Interviewer: A glutamine stands out at this site, a polar side chain among mostly hydrophobic helix residues. What protein is it part of?

Designer: A predicted aconitase subunit 2 from Betaproteobacteria, possibly just one domain of it. The structures and outcomes here all come from computation, with no experimental check.

Interviewer: The target sequence is MSKVVNVKRAWGPTVEGEVLVMREGFSPRYDLDRVTGIISRIGHSVEGHSVKNRVLVIPTSKGGVAGGWAFFDLLHKGIAPLALVFGKLNPVMVQGAVLANMPITEGWDENILDLLQTGDRVTIDPANKRILV

The starting binder, a nanobody numbered sequentially along its chain, is EVQLVESGGGLVQPGGSLRLSCAASGRTSILDSVGWFRQAPGQEREFVALILLDDGDTDYSDSAKGRFTISRDNAKNTVYLQMNSLKPEDTGVYFCAAVSISEELKAYWGQGTQVTVSS

The predicted pose of the binder on its target:
């Protein structure tokens, strides 16, 4: 029986996939090799994992305007994440993802970092503002 | 609802310049950013430039940096792309796009304006 986690805001289509659970902030400009799609920041909680077709669980985002289009660029390169699940959303960070119609959620009524480990499968259901874990 | 209308495209020789305009109407106060994107035939749409409407901070793709400048006139709800030193590889349809994140998590796209760089 799947558990439902409600989210405050959501955008994009319904998707299902494996999660990458980040324990710290994420910057697609500085933490990611944008040629390979591999998390390249030494010491990052998911260092060495590919973001391609994964549901990224990001407690917070970091970085400025320079990272704002990065998710759109990843789509152009064929290495984009499947969806972005934020604890707290940084509007500057997600502009490219919204432009790419990449599924996004913000806020959760239960701390999904306690419910999920990297590799778990989830369904992101933006129309109903929920995540099925 | 927000509508975006691009203008200023056309045919220009290599080395020439064009200024594109993106006029926004409707609920423009909800917008957080405006950007320019382009699409060549048979290619996917690619990022060119972005401006944040709050503080005016900007970013550019590698291909645009040093040649293109994004700017805005808030009184006219218009964002511009000044394109200098144009090359044949800049040919394509240029789209403006706007994003509302604080209010909606929604994107708005214009219809596009054709830029052709050819001798």
């Amino acid at each position: 029986m799947s558990k439902v986690v409600n989210v405050k805001r959501a955008w994009g289509p319904t998707v299902e996939g494996e999660v990458l659970v980040m324990r710290e902030g994420f910057s697609p400009r500085y933490d990611l090799d944008r040629v390979t799609g591999i998390i390249s920041r030494i010491g990052h909680s998911v260092e060495g994992h590919s973001v391609k077709n994964r549901v990224l669980v990001i407690p917070t985002s970091k970085g400025g305007v320079a990272g704002g289009w990065a998710f759109f660029d990843l789509l152009h390169k064929g290495i984009a994440p499947l969806a972005l699940v934020f604890g707290k959303l940084n509007p500057v960070m997600v502009q490219g993802a919204v432009l790419a119609n990449m599924p996004i959620t913000e806020g959760w009524d239960e701390n999904i970092l306690d419910l999920l480990q990297t590799g778990d499968r989830v369904t992101i259901d933006p129309a109903n503002k929920r995540i099925l874990v | 609802e927000v509508q975006l209308v691009e203008s200023g495209g056309g045919l220009v020789q290599p080395g020439g310049s064009l200024r594109l305009s993106c006029a926004a109407s409707g609920r423009t106060s909800i917008l957080d950013s405006v950007g320019w994107f382009r699409q060549a035939p048979g290619q996917e749409r690619e990022f060119v430039a972005l401006i944040l409407l709050d503080d005016g901070d900007t970013d550019y793709s590698d291909s645009a940096k040093g040649r293109f400048t994004i700017s805005r006139d808030n009184a006219k709800n218009t964002v511009y792309l000044q394109m200098n030193s144009l090359k044949p590889e800049d040919t394509g349809v240029y789209f403006c796009a706007a994003v509302s994140i604080s209010e909606e998590l929604k994107a708005y796209w214009g219809q596009g304006t054709q830029v052709t760089v050819s001798s």

How do they meet?

Designer: The glutamine is the target's Gln95, which hydrogen bonds to Ser33 in the binder's CDR1. CDR2 covers target residues Val65, Ala66, Trp69 and Val92, while the framework's Phe37, Phe47 and Trp109 rest against the target's Trp69, Phe72 and Leu99. CDR3 reaches from the Gln95 helix to the target strand carrying Arg9, Ala10 and Trp11. Each trial is compared with the best design so far, the reference.

Interviewer: The first trial combines Ile30Ser in CDR1 with Leu105Ile and Lys106Arg in CDR3. What happens?

Designer: It is predicted to boost binding and becomes the reference. Neither residue at position 30 holds a contact. Leu105 lay along the target's Arg9, Ala10 and Trp11, whereas Ile105 meets Trp11 and Val98, and Arg106 only grazes Trp11, where lysine packed. The binder's Ala97 and Ala107 also gain contacts with the target's Leu99 and Trp11, respectively. Isoleucine may bridge strand and helix better, but no mutation is tested alone.

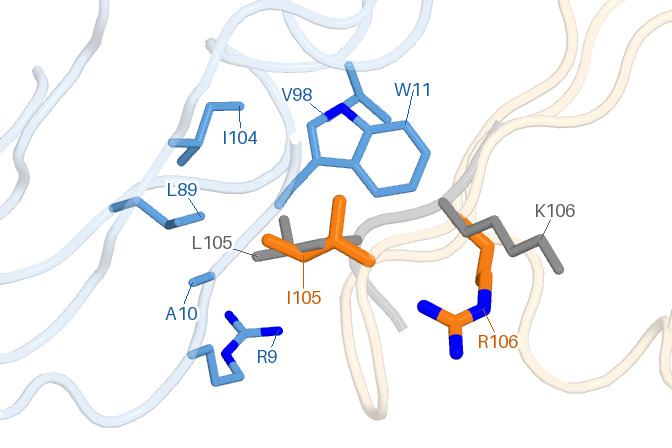
Leu105Ile and Lys106Arg near the target's Arg9, Trp11 and Val98, with old side chains gray, new ones orange and target residues blue. In every panel, a dashed line is a polar contact in that particular model; some don't hold up in repeat predictions, and the text doesn't count them.

Interviewer: What about Ser33Val in CDR1, with Ile101Asp and Ser102Leu in CDR3?

Designer: That scores far below the reference, and no reliable binding arrangement emerges. Valine cannot make Ser33's side-chain hydrogen bond to the target's Gln95, and aspartate puts a charge where isoleucine met the target's Pro91. Either could be costly. Ser102 only brushed the target's Arg9, though its mutation may contribute too.

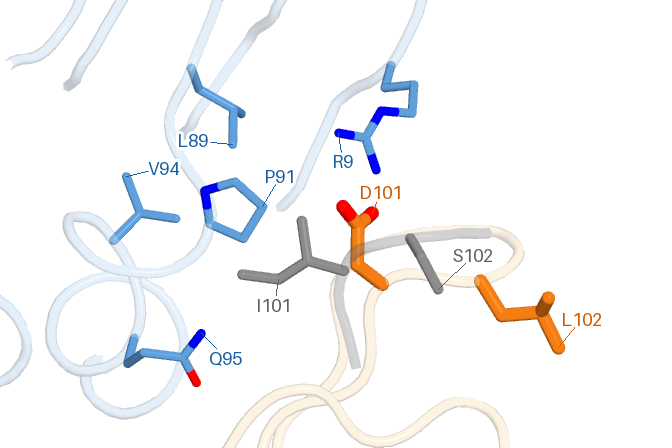
Ile101Asp and Ser102Leu, laid onto the earlier pose, near the target's Arg9, Pro91 and Gln95.

Interviewer: And Ala97Asn alone, at the base of CDR3?

Designer: Predicted binding diminishes. Alanine touched the target's Leu99, while asparagine hydrogen bonds to Gln95. Meanwhile the binder's Val99 loses the target's Val98 and Leu99, and Ile105 also loses Val98. The new bond apparently doesn't repay the disturbed hydrophobic packing.

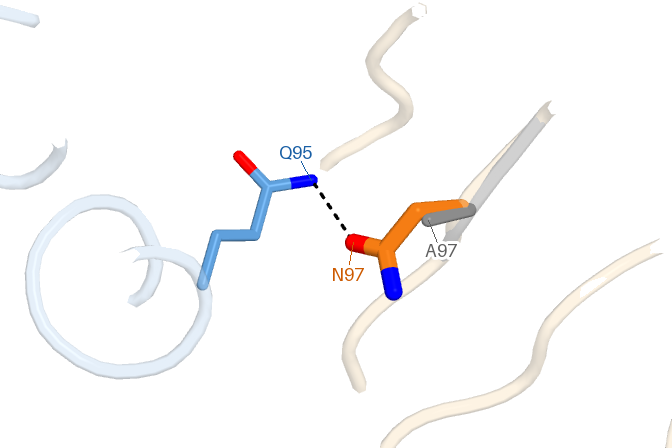
Ala97Asn by the target's Gln95, with the old binder laid onto the new pose.

Interviewer: How does Ala97Tyr fare?

Designer: It also scores below the reference. Tyrosine lies against the target's Gln95 and Val98 and bonds to the Gln95 backbone. Again the binder's Val99 loses Val98 and Leu99, and its Asp59 drops a hydrogen bond to the target's Trp69. Both larger residues seem to displace their neighbours, so alanine stays.

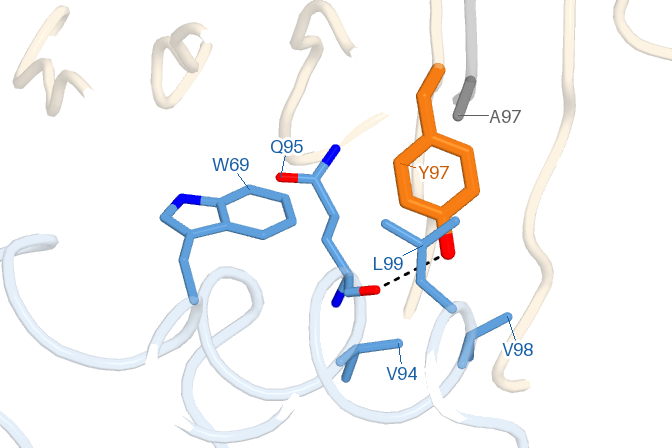
Ala97Tyr among the target's Gln95, Val98 and Leu99.

Interviewer: What comes of Asp57Ser in CDR2 with Ala107Gly in CDR3?

Designer: The pair scores above the reference and replaces it. Serine keeps aspartate's contact with the target's Val65, without putting a charge beside that nonpolar side chain. Glycine only skims the target's Trp11, where alanine packed, but Arg106 now settles against that ring and Ile105 gains the target's Ala10 and Ile104. Losing the methyl group may let the loop sit closer, though either mutation could account for the gain.

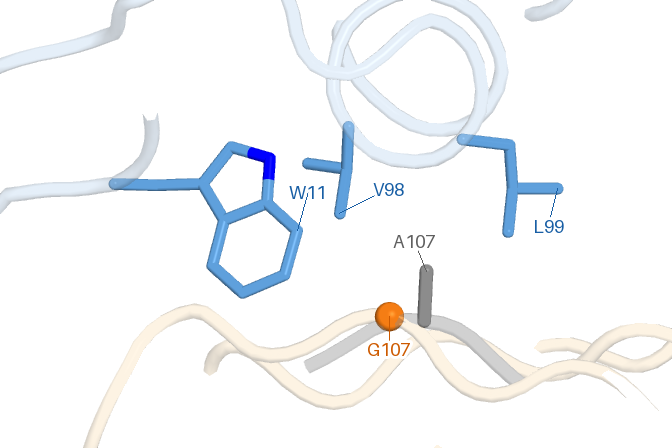
Ala107Gly beside the target's Trp11, Val98 and Leu99.

Interviewer: What does Ile101Thr do in CDR3?

Designer: This mutation is predicted to boost binding, giving a new reference. Threonine keeps the backbone hydrogen bond to the target's Arg9 and contacts Leu89 instead of Pro91. The binder's Glu103 adds a backbone bond to Arg9, Asp32 bonds to Gln95, and Leu50 reaches the target's Gly68, although Ile105 and Arg106 each lose a contact. Threonine is branched like isoleucine but smaller, which may help the loop lie along the strand.

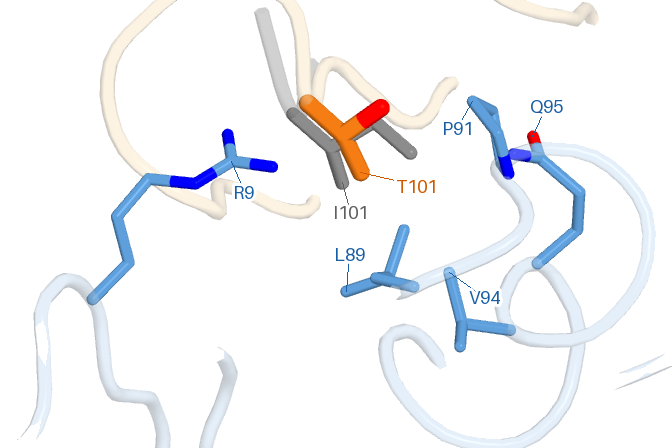
Ile101Thr near the target's Arg9, Leu89 and Pro91.

Interviewer: And Leu50Met, in CDR2?

Designer: It scores about level with the reference, so leucine stays. Methionine keeps the contact with the target's Gly68 and also reaches Gln95. Either hydrophobic side chain seems to fit, and the extra contact brings no evident benefit.

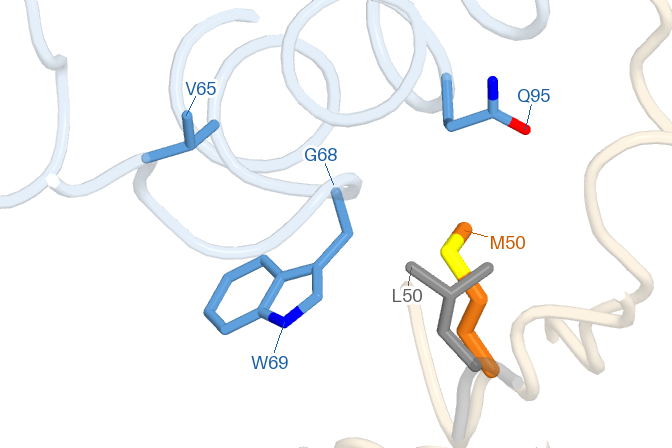
Leu50Met near the target's Gly68 and Gln95.

Interviewer: Suppose Asp32Val in CDR1 is paired with Val99Met in CDR3.

Designer: That is predicted to diminish binding sharply. Valine at 32 gives up the hydrogen bond to the target's Gln95 and hardly reaches Pro91. Methionine keeps the target's Gln95 and Val98 but trades Leu99 for Pro91 and Val94. The binder also loses contacts at Leu50 and Ser57, along with Glu103's backbone bond. The longer side chain may shift the whole nanobody, but the lost Gln95 bond could matter as well.

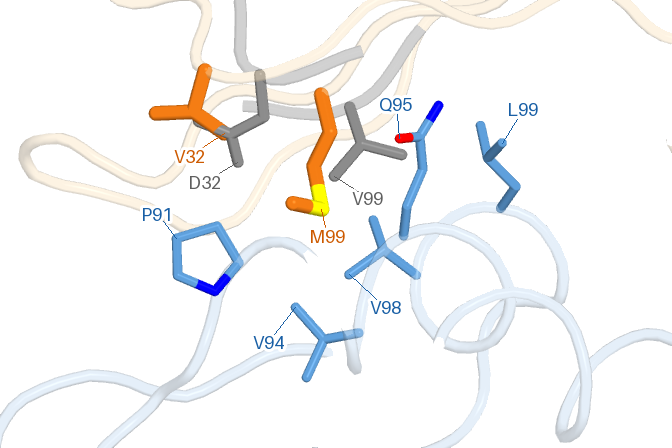
Val99Met and Asp32Val around the target's Pro91, Gln95 and Val98.

Interviewer: What about Asp32Tyr by itself?

Designer: The design scores below the reference. The ring lies on the target's Pro91 and Val92, but the Gln95 hydrogen bond goes, as does Glu103's bond to the target's Arg9. This suggests that a polar partner for Gln95 is worth more here than added hydrophobic cover.

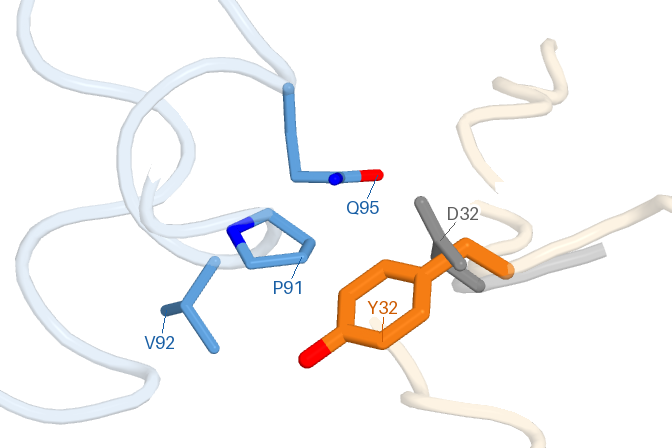
Asp32Tyr beside the target's Pro91, Val92 and Gln95.

Interviewer: Take Ser33Phe in CDR1 with Leu52Gly and Ser57Asp in CDR2.

Designer: Together they are expected to diminish binding. Phenylalanine covers the target's Pro91, Val92 and Gln95, but neither it nor Asp32 hydrogen bonds to Gln95. Glycine abandons leucine's contacts with the target's Val65 and Val92, and Asp57 scarcely meets Val65. Polar and hydrophobic contacts go together, so the cause is unresolved.

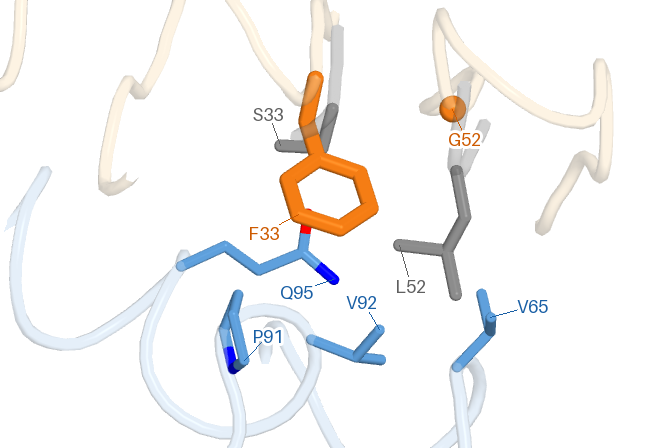
Ser33Phe and Leu52Gly near the target's Val65, Val92 and Gln95.

Interviewer: Ser57Asp, Thr101Ile and Arg106Lys restore three starting residues. How does that compare?

Designer: It scores below the reference. Asp57 still touches the target's Val65, Ile101 trades Leu89 for Pro91 and Val94, and Lys106 rests on Trp11 more fully than arginine did. However, Asp32 loses its Gln95 bond, and the binder's Glu104 loses a salt bridge to the target's Lys129. This agrees with the earlier preference for threonine, without isolating it.

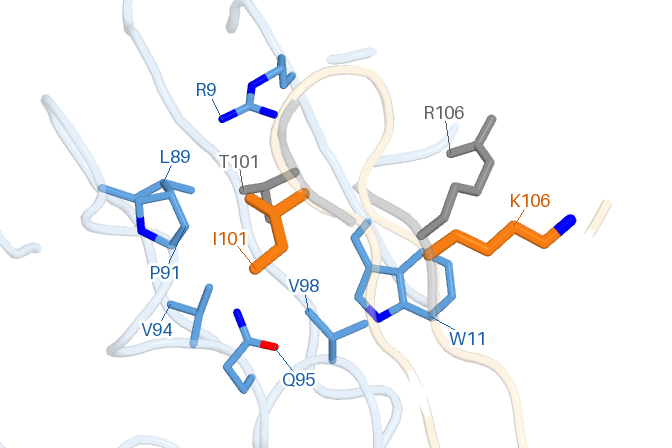
Thr101Ile and Arg106Lys near the target's Trp11, Leu89 and Pro91.

Interviewer: What of Ser57Asn in CDR2, with Val99Thr and Gly107Tyr in CDR3?

Designer: Predicted binding diminishes greatly, and the placement is too uncertain to read contacts from. Threonine brings a hydroxyl to where valine met the target's Val98 and Leu99, and tyrosine may crowd the space by Trp11. Asparagine also enlarges the residue facing the target's Val65. Any of these might contribute.

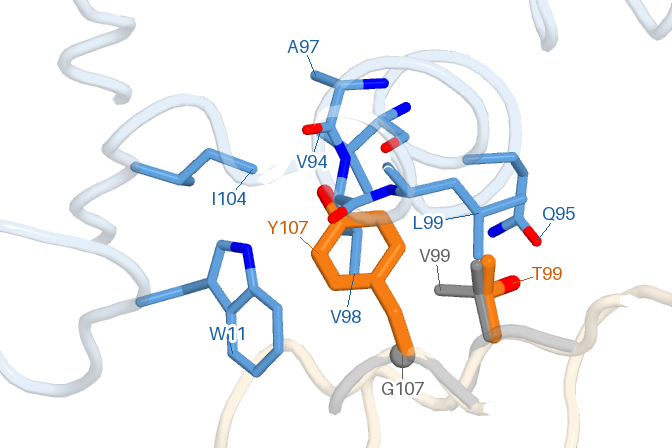
Val99Thr and Gly107Tyr, laid onto the earlier pose, near the target's Trp11, Val98 and Leu99.

Interviewer: And Thr58His in CDR2 with Glu104Asp in CDR3?

Designer: The score is essentially unchanged, and the reference stays. Histidine, like threonine, only brushes the target's Val65. The shorter aspartate loses the salt bridge to the target's Lys129 and just grazes Arg9, so that bridge seems dispensable.

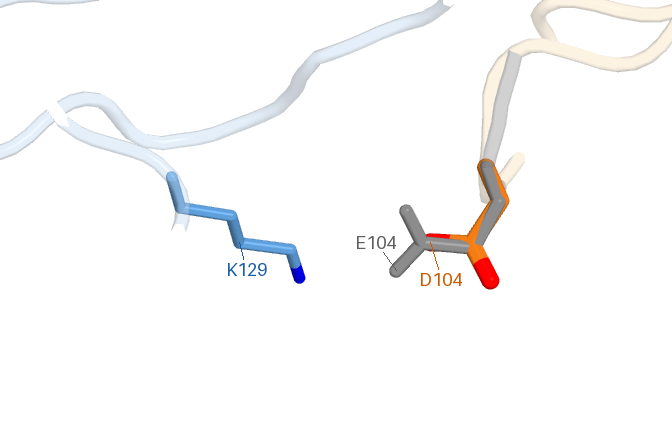
Glu104Asp and the target's Lys129.

Interviewer: How about Asp59Trp in CDR2 with Ile105Leu in CDR3?

Designer: This pair falls far below the reference. Tryptophan contacts the target's Arg29, Val65 and Trp69, but forfeits aspartate's hydrogen bond to Trp69. Leucine keeps the target's Trp11 while exchanging Arg9, Ala10 and Val98 for Leu89 and Ile104. Asp32's bond to Gln95 also disappears. The bulky ring may pry the interface apart, though its effect can't be separated from leucine's.

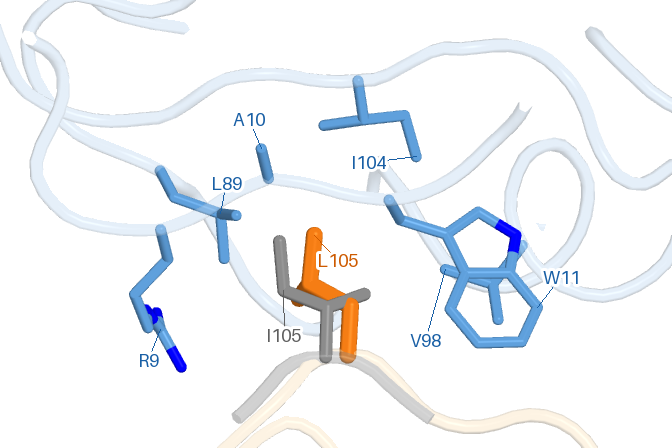
Ile105Leu among the target's Arg9, Trp11, Leu89 and Val98.

Interviewer: What does Gly107Leu do alone?

Designer: It is predicted to diminish binding severely. Glycine sat lightly against the target's Trp11, Val98 and Leu99. Leucine presses on Val98, while the binder's Phe37 loses the target's Phe72, Leu50 loses Gly68, and Asp32 loses its Gln95 bond. Such scattered losses suggest that bulk here acts as a wedge.

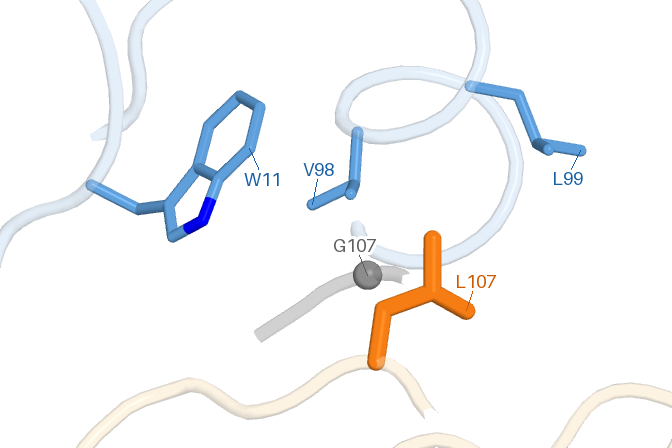
Gly107Leu beside the target's Trp11, Val98 and Leu99.

Interviewer: Which design comes out best overall?

Designer: The one carrying Ile30Ser, Asp57Ser, Ile101Thr, Leu105Ile, Lys106Arg and Ala107Gly. It scores far above the start, with a confidently predicted interface.

Its sequence is EVQLVESGGGLVQPGGSLRLSCAASGRTSSLDSVGWFRQAPGQEREFVALILLDDGSTDYSDSAKGRFTISRDNAKNTVYLQMNSLKPEDTGVYFCAAVSTSEEIRGYWGQGTQVTVSS

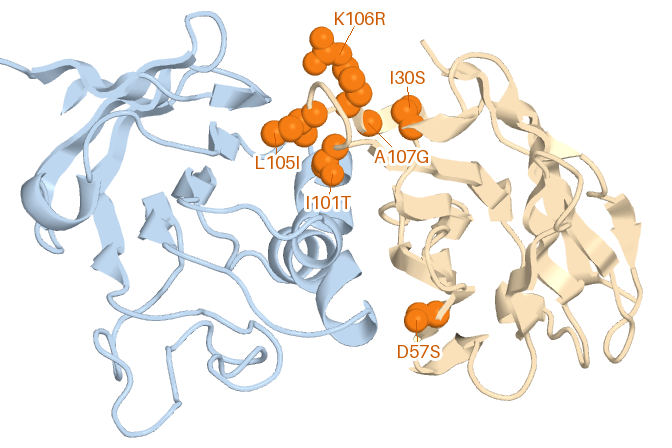
The whole final complex, with the target pale blue, the binder pale orange and side chains that differ from the start as orange spheres.

Interviewer: So what does this target want from a binder?

Designer: The predictions favor small polar partners for its Gln95, supplied by Asp32 and Ser33, surrounded by well-fitted hydrophobic contacts. The binder's Ala97, Val99, Phe37 and Trp109 cover the target patch of Phe72, Val98 and Leu99. Phe47 and a hydrogen bond from Asp59 hold the target's Trp69, while Leu52 and Ser57 meet its Val65. Along the target strand, the favored arrangement has backbone bonds from Thr101 and Glu103 to Arg9, with Ile105 spanning Trp11 and Val98.

Binder positions 50, 58 and 104 appear tolerant of the mutations tried. The predictions argue against enlarging positions 97 and 107, or trading the Gln95 hydrogen bonds for nonpolar bulk. They favor residues that fit without displacing contacts elsewhere.